The starting design is a 119-residue nanobody (VHH) set against bacterial PRTRC system protein C. It lies across a loop and a neighbouring helix of the target, using all three CDRs and part of its framework. All structures and outcomes here come from computation, and none has been checked by experiment.

Target sequence: MTKPSEITVTEVQRKFIYEGRELADFNPELGAEDIKKMHAMTIPELASAVVEGPELKDGAHVYTFKKRLGTKG

Starting nanobody: QVKLQESGGGLVQPGGSLRLSCASSVPVSSFFFMGWYRQAPGKQRELVAGINSGGNTMYADSVKGRFTISRDDAKNTVFLQMNSLTTEDTAVYYCNAIEEARGTYTNYWGQGTQVTVSS

Backbone model:
């Protein structure tokens, strides 16, 4: 039978979490990496952060931005 | 009604430069974000450069050091200066603007301008 790759993400709300707080979803047509890059314009540490997820929590697909010290150079 | 009009595209040789303009029918200073995207044939649209209302900028890794986004509030125009162009920069370039009101984000798009880098 089909693996979880059949997830229908377009019907589920997205949330972006950084250090326990929710960040705005500026454009639902953009991927999470681009949303992170837009937030990095005002939160500079996000420029090197990693996008984790999505995880399905409380009816939403939750992406988490994780700061990774020294991992990108 | 918000309207975005791109201009400045064209044919240029590798190593050349172009400056794209995006004129807005409303003050560009009122947008939360304005950006340039590009789409080459057979590829997905990608964010190339952006500038927010505070003047902070961002760039795709592939264009850093070669492209510069800027905003001229008096002309209601955002520019993309593109230097050291290569054939991989060939694409239709789209202007995008994001309006924020009470936590709601509205996206506007121009119709695009073609940039072709060819020897």
């Amino acid at each position: 039978m089909t693996k979880p790759s059949e997830i229908t993400v377009t019907e589920v709300q997205r949330k972006f979490i950084y250090e326990g707080r929710e960040l705005a979803d500026f454009n639902p047509e953009l991927g999470a990496e681009d949303i992170k890059k837009m937030h990095a314009m005002t939160i500079p540490e996000l420029a090197s952060a990693v996008v984790e997820g999505p995880e399905l929590k409380d009816g939403a697909h939750v992406y988490t931005f994780k700061k990774r010290l020294g991992t990108k150079g | 009604q918000v309207k975005l009009q791109e201009s400045g595209g064209g044919l240029v040789q590798p190593g050349g430069s172009l400056r794209l303009s995006c004129a807005s029918s409303v003050p560009v200073s009122s947008f939360f974000f304005m950006g340039w995207y590009r789409q080459a044939p057979g590829k997905q649209r990608e964010l190339v450069a952006g500038i927010n209302s505070g003047g902070n900028t961002m760039y795709a890794d592939s264009v850093k050091g070669r492209f510069t986004i800027s905003r001229d509030d008096a002309k209601n125009t955002v520019f993309l200066q593109m230097n050291s162009l290569t054939t991989e920069d060939t694409a239709v370039y789209y202007c995008n603007a994001i309006e924020e009101a009470r936590g709601t984000y509205t996206n506007y798009w121009g119709q695009g301008t073609q940039v072709t880098v060819s020897s």

Numbering runs sequentially along each chain and follows no antibody scheme. At the target's loop, the binder's F32 (CDR1) and Y105 (CDR3) rest against target F26, with Y105 also reaching target A24. The binder's N107 hydrogen-bonds to target N27 and the backbone of target F26, while framework Y37 meets target L30. Along the helix, the binder's F33 covers target M38 and M41, its L47 meets D34 and M38, its N52 meets M41, and its M58 spans K37 and M41. Each step is compared with the baseline, the best design up to that point.

Step 1 makes T57Y in CDR2, and by the model the nanobody is about as likely to bind as before. The threonine only grazes the target's M41, and the much larger tyrosine does no more. The starting design remains the baseline.

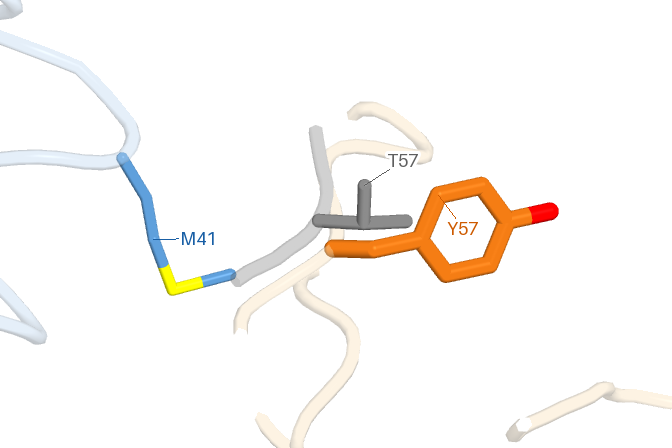
T57Y beside target M41, with the old side chain in gray, the new one in orange and target residues in blue. These views use one predicted model apiece and draw its polar contacts as dashes; only those that persist from model to model count as bonds in the text.

Step 2, F33Y in CDR1, also leaves the modelled chance of binding about level. Tyrosine lies against the target's M38 and M41 just as phenylalanine does. Methionine sulfur sits well against aromatic rings, so the shared ring probably does the work, with the hydroxyl tolerated. F33 stays.

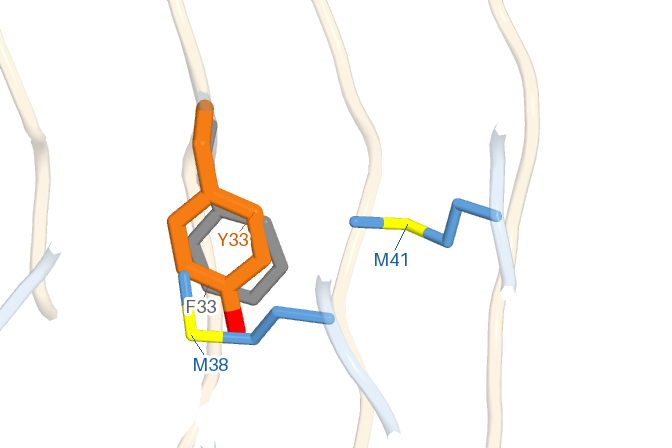
F33Y with target M38 and M41.

Step 3 combines F32D in CDR1 with N107T in CDR3, and the model finds the result less likely to bind. The variant cannot be placed reliably, so its contacts are unknown. It trades a ring beside the target's F26 for a charge, and shortens the side chain that hydrogen-bonds to the target's loop. Either could matter, and neither is kept.

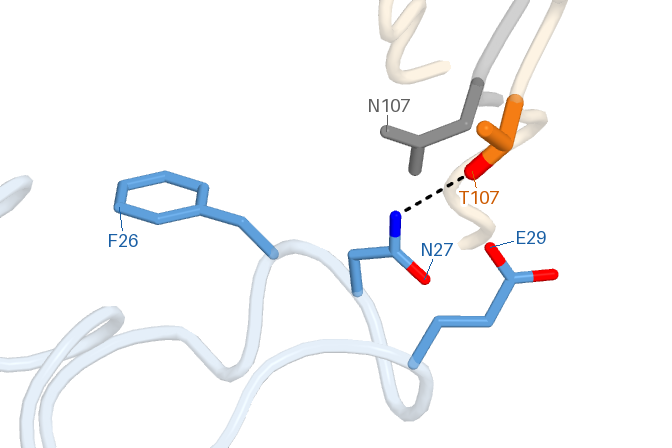
N107T with target F26, N27 and E29.

Step 4 puts A101R in CDR3, with little change in the predicted likelihood of binding. Neither alanine nor arginine makes a lasting contact with the target, so the added charge apparently finds no partner. The baseline is unchanged.

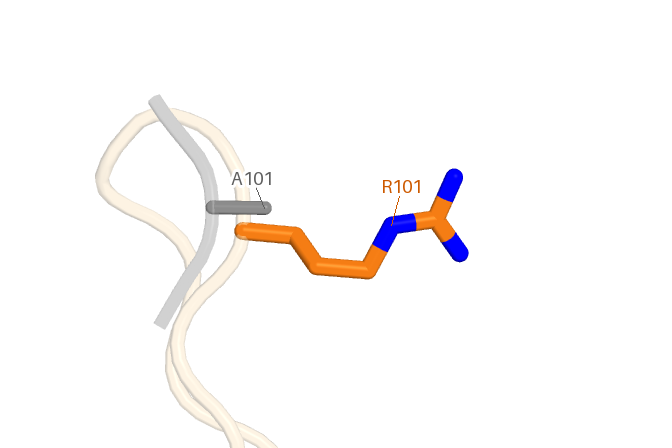
A101R, with no target residue close enough to be drawn.

Step 5 pairs G50A and N56M, both in CDR2, and the model rates it about as likely to bind as the baseline. Alanine loses the glycine's faint touch on the target's M41. Methionine settles against that residue, where the asparagine only brushes target M41 and T42. Elsewhere, the binder's F33 reaches target F26, its Y37 hydrogen-bonds to target N27, and its L47 meets target L30. These extra contacts bring no clear gain, and the pair is set aside.

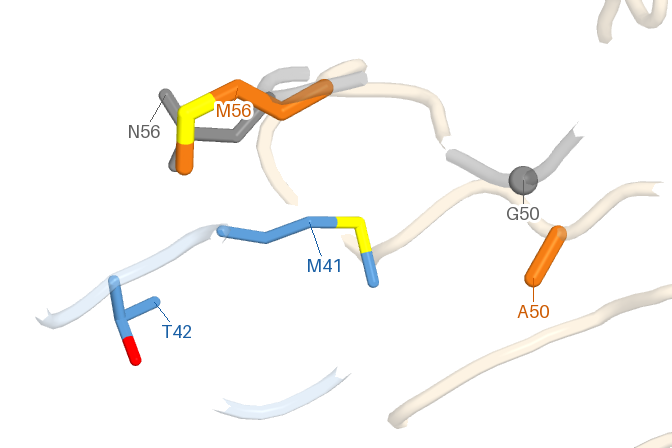
N56M and G50A with target M41 and T42.

Step 6 makes G50P alone, which is more likely to bind, by the model. Where glycine hardly reaches the target's M41, proline fits against both M38 and M41, and the binder's F33 gains contact with target F26. The compact, nonpolar ring plausibly fills a space beside the methionines that glycine and alanine leave open, and it may also stiffen the backbone. G50P enters the baseline.

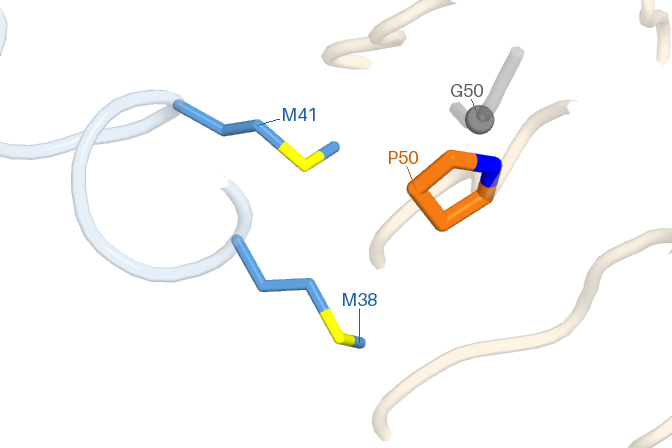
G50P with target M38 and M41.

Step 7 introduces F32M in CDR1 and I51Y in CDR2, and binding becomes less likely in the model. Methionine still contacts the target's F26, and tyrosine stays as marginal to target M41 as isoleucine is. However, the baseline's salt bridge between framework R45 and target E29 disappears. Position 51 usually points into a nanobody's core, so a bulky ring there might disturb the binding face, but the two effects cannot be separated. Both are dropped.

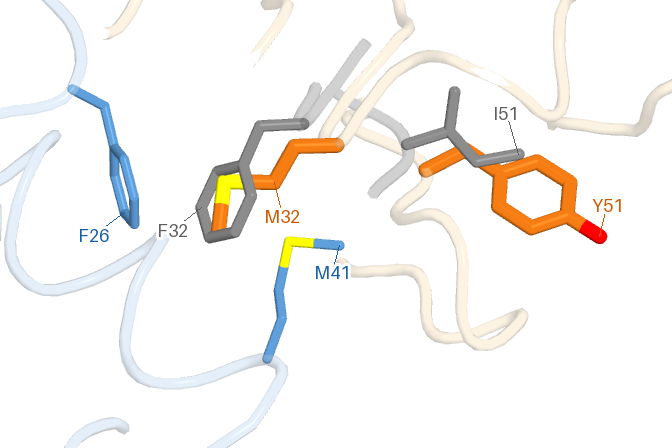
F32M and I51Y with target F26 and M41.

Step 8 tests F32Y, and the model again makes the variant less likely to bind. Both rings lie against the target's F26, so the contacts do not explain the drop. The hydroxyl tolerated at binder position 33 appears to carry a cost here, and the substitution is not retained.

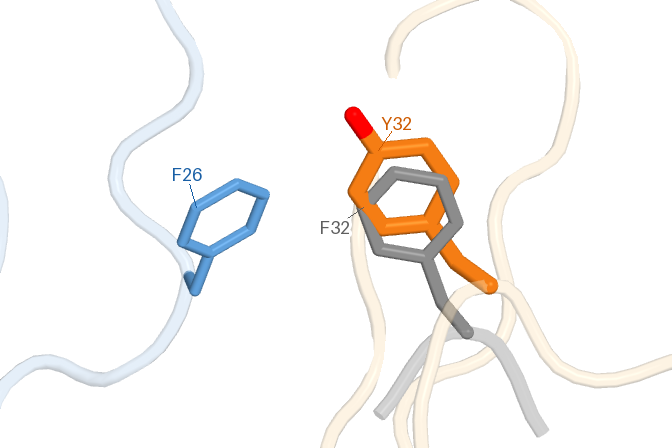
F32Y with target F26.

Step 9 makes I51A and M58F in CDR2, lowering the modelled likelihood of binding. Position 51 still only skims the target's M41, and phenylalanine spans target K37 and M41 as the methionine does. The binder's L47, though, loses touch with target M38. A cavity left by alanine or a stiffer side chain at 58 could shift the fit along the helix. The baseline holds.

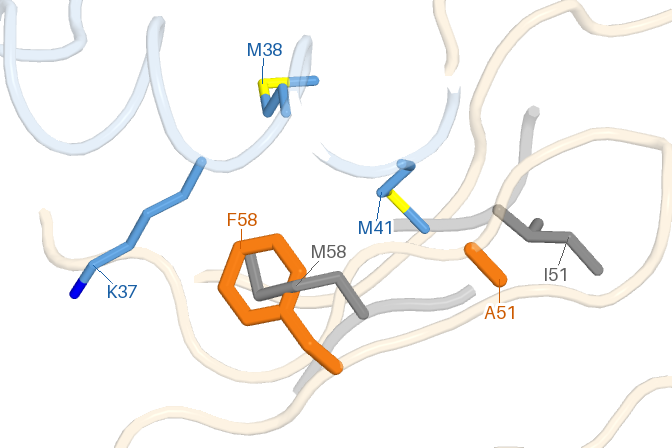
M58F and I51A with target K37, M38 and M41.

Step 10 joins T57P in CDR2 to I98V in CDR3, giving a design that is less likely to bind, by the model. Proline, like threonine, stays at the fringe of the target's M41. Valine, a carbon smaller than isoleucine, turns a firm contact with target F26 into a glancing one, and the binder's P50 loses target M41. Shorter reach at 98 and backbone strain at 57 are both plausible causes. Neither substitution goes forward.

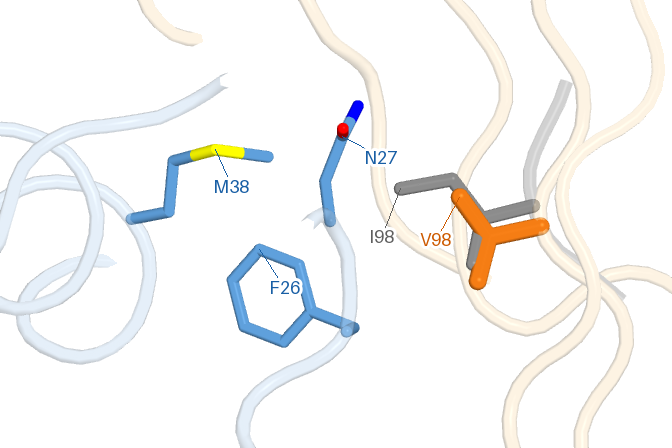
I98V with target F26, N27 and M38.

Step 11, F33E, is far less likely to bind according to the model. Phenylalanine bridges the target's F26, M38 and M41, whereas glutamate loses F26 and scarcely reaches the methionines. The binder's N52 also parts from target M41. Replacing a broad ring with a charge probably leaves this greasy patch poorly covered, and a carboxylate is costly to bury. F33 is retained.

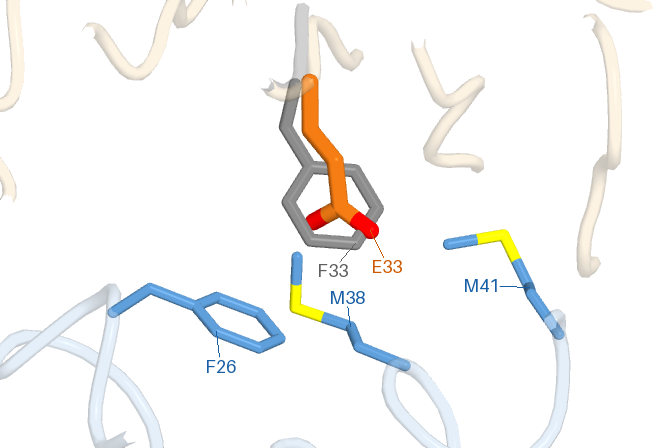
F33E with target F26, M38 and M41.

Step 12 brings F32L in CDR1 together with I98L in CDR3, and the model judges the pair more likely to bind. Both positions contact the target's F26 before and after. The leucines may fit around its ring more comfortably, but the contacts show no difference, and neither substitution can take the credit alone. The baseline now carries G50P, F32L and I98L.

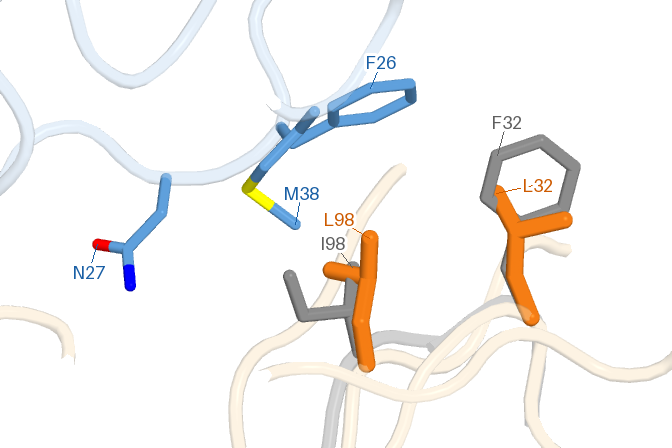
I98L and F32L with target F26, N27 and M38.

Step 13 makes F33H, which the model rates as less likely to bind. Histidine still meets the target's F26, M38 and M41, and the binder's N107 picks up a hydrogen bond to target N27 that this baseline lacks. But the binder's L47 and P50 both lose target M38. The smaller, more polar ring may support the surrounding nonpolar cluster less well in this design. It is not adopted.

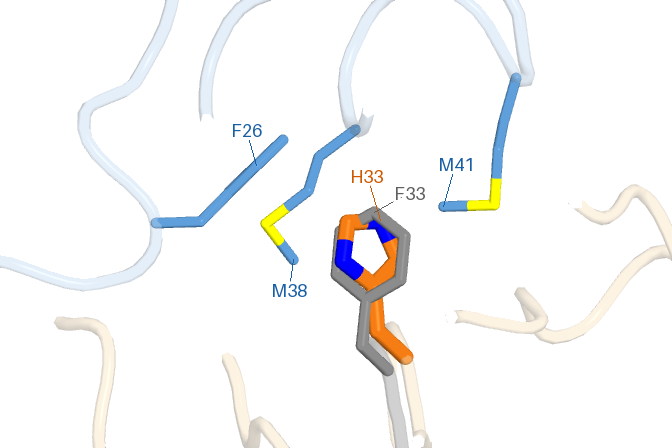
F33H with target F26, M38 and M41.

Step 14 combines P50R and T57N in CDR2, and binding is far less likely, by the model. No dependable placement emerges for the variant. The baseline's proline nestles against the target's M38 and M41, where a long, charged arginine could be hard to accommodate. Position 57 is only a fringe contact, which makes P50R the likelier cause, though it is not tested alone. Both are discarded.

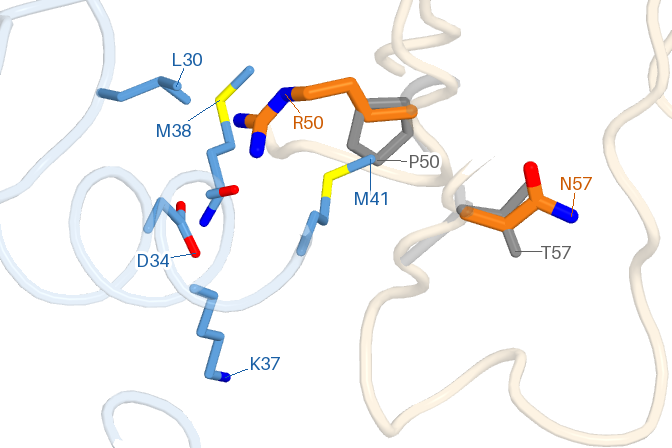
P50R and T57N, laid onto the baseline's pose, with target L30, D34, K37, M38 and M41.

Step 15 makes F31L in CDR1 and L98I in CDR3, and the predicted chance of binding rises. Neither phenylalanine nor leucine at 31 keeps in touch with the target. The restored isoleucine contacts target F26 as leucine does, and the binder's N107 regains its hydrogen bond to target N27. Any effect of L31 is presumably indirect, perhaps through the shape of CDR1, and its share of the gain is unknown. The baseline becomes F31L, F32L and G50P.

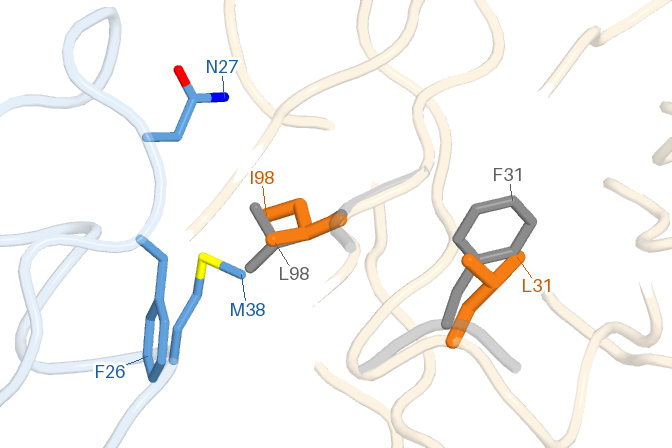
L98I and F31L with target F26, N27 and M38.

Step 16 couples F33H with A101I in CDR3, and the variant is less likely to bind in the model. Histidine keeps the target's F26 and M38 but lets go of M41, as does the binder's N52. Isoleucine at 101, like alanine, stays off the target. Given step 13, histidine is the more probable cause, and the baseline stands.

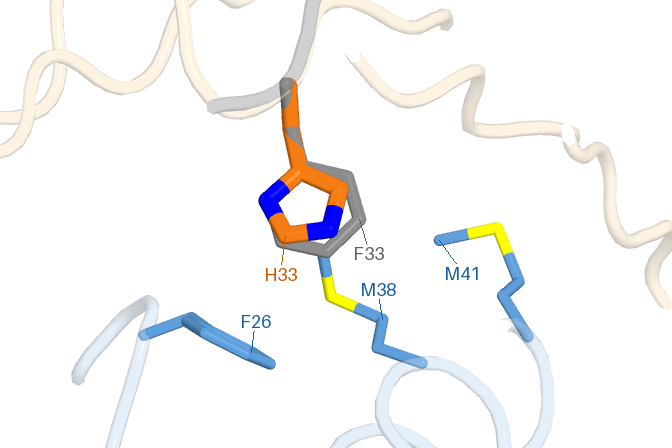
F33H with target F26, M38 and M41.

Step 17 pairs L32D with F33H, both in CDR1, and comes out about as likely to bind as the baseline, by the model. Aspartate retains only a trace of leucine's contact with the target's F26, while histidine keeps target F26, M38 and M41. Both residues appear in earlier variants that fare worse, and the contacts do not explain this tie. Their effects seem to depend on their neighbours. The pair is not carried forward.

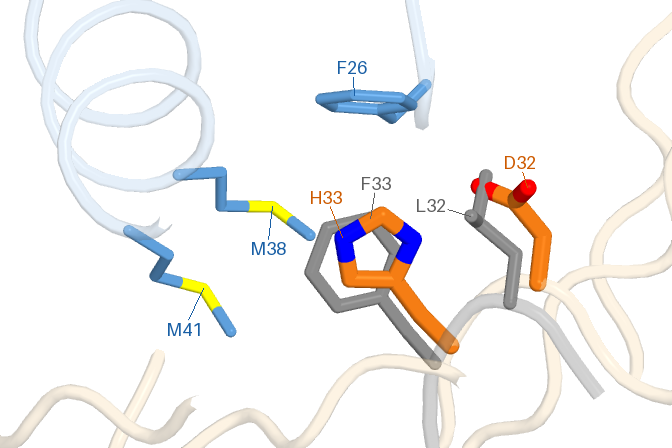
F33H and L32D with target F26, M38 and M41.

Step 18 makes F33W in CDR1 and N56L in CDR2, which the model finds far less likely to bind. The variant has no trustworthy modelled position on the target. In the baseline, F33 sits among target F26, M38 and M41, and N56 rests against M41. Tryptophan may be too large for its slot, although leucine could also contribute. Neither is kept.

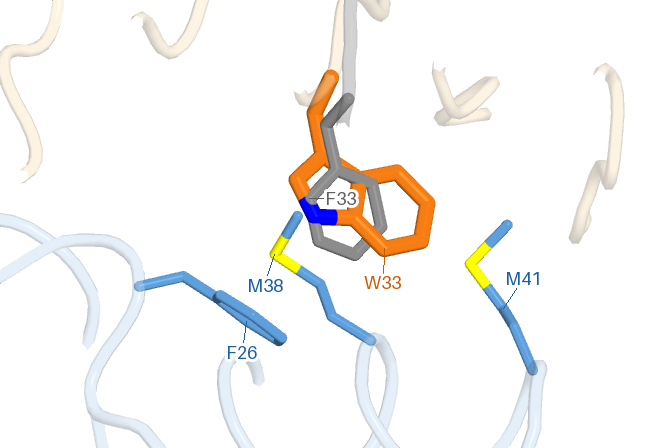
F33W with target F26, M38 and M41.

The best design overall is the one from step 15, differing from the start by F31L, F32L and G50P. By the model it is far more likely to bind than the starting nanobody, and its interface is predicted with confidence.

Final nanobody: QVKLQESGGGLVQPGGSLRLSCASSVPVSSLLFMGWYRQAPGKQRELVAPINSGGNTMYADSVKGRFTISRDDAKNTVFLQMNSLTTEDTAVYYCNAIEEARGTYTNYWGQGTQVTVSS

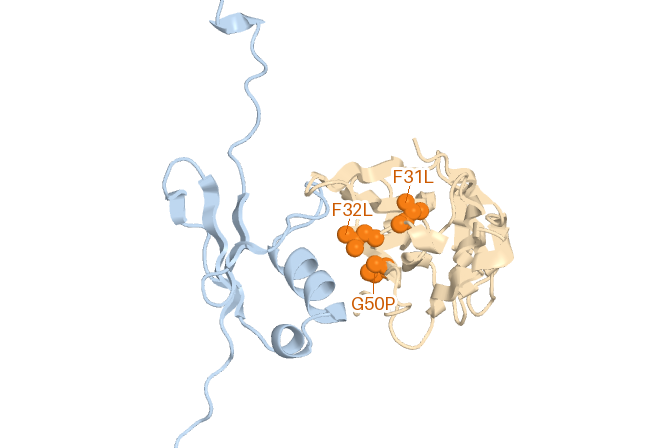
The whole final complex, with the target in pale blue, the binder in pale orange and the side chains that differ from the start as orange spheres.

The predictions favor close, nonpolar coverage of the target's F26, M38 and M41. Binder position 33 bridges them and does best with phenylalanine, with tyrosine about equal in the starting design. Proline at 50 adds a compact contact with the methionines and gives the only gain traced to a single substitution. The binder's L47, N52, N56 and M58 complete the contact with the helix. Around target F26, the favored arrangement is L32, I98 and Y105, with leucine also a reasonable choice at 98. At the rim, the best design keeps N107 and Y37 for hydrogen bonds to target N27, and R45 and W109 against target E29.

The predictions argue most clearly against glutamate at binder position 33 and tyrosine at 32, and usually against histidine at 33. Arginine at 50, tryptophan at 33, valine at 98, threonine at 107, phenylalanine at 58 and replacements for I51 are also suspect, but appear only in paired substitutions. Larger side chains at 57 and 101, on or beyond the edge of the interface, bring no predicted benefit.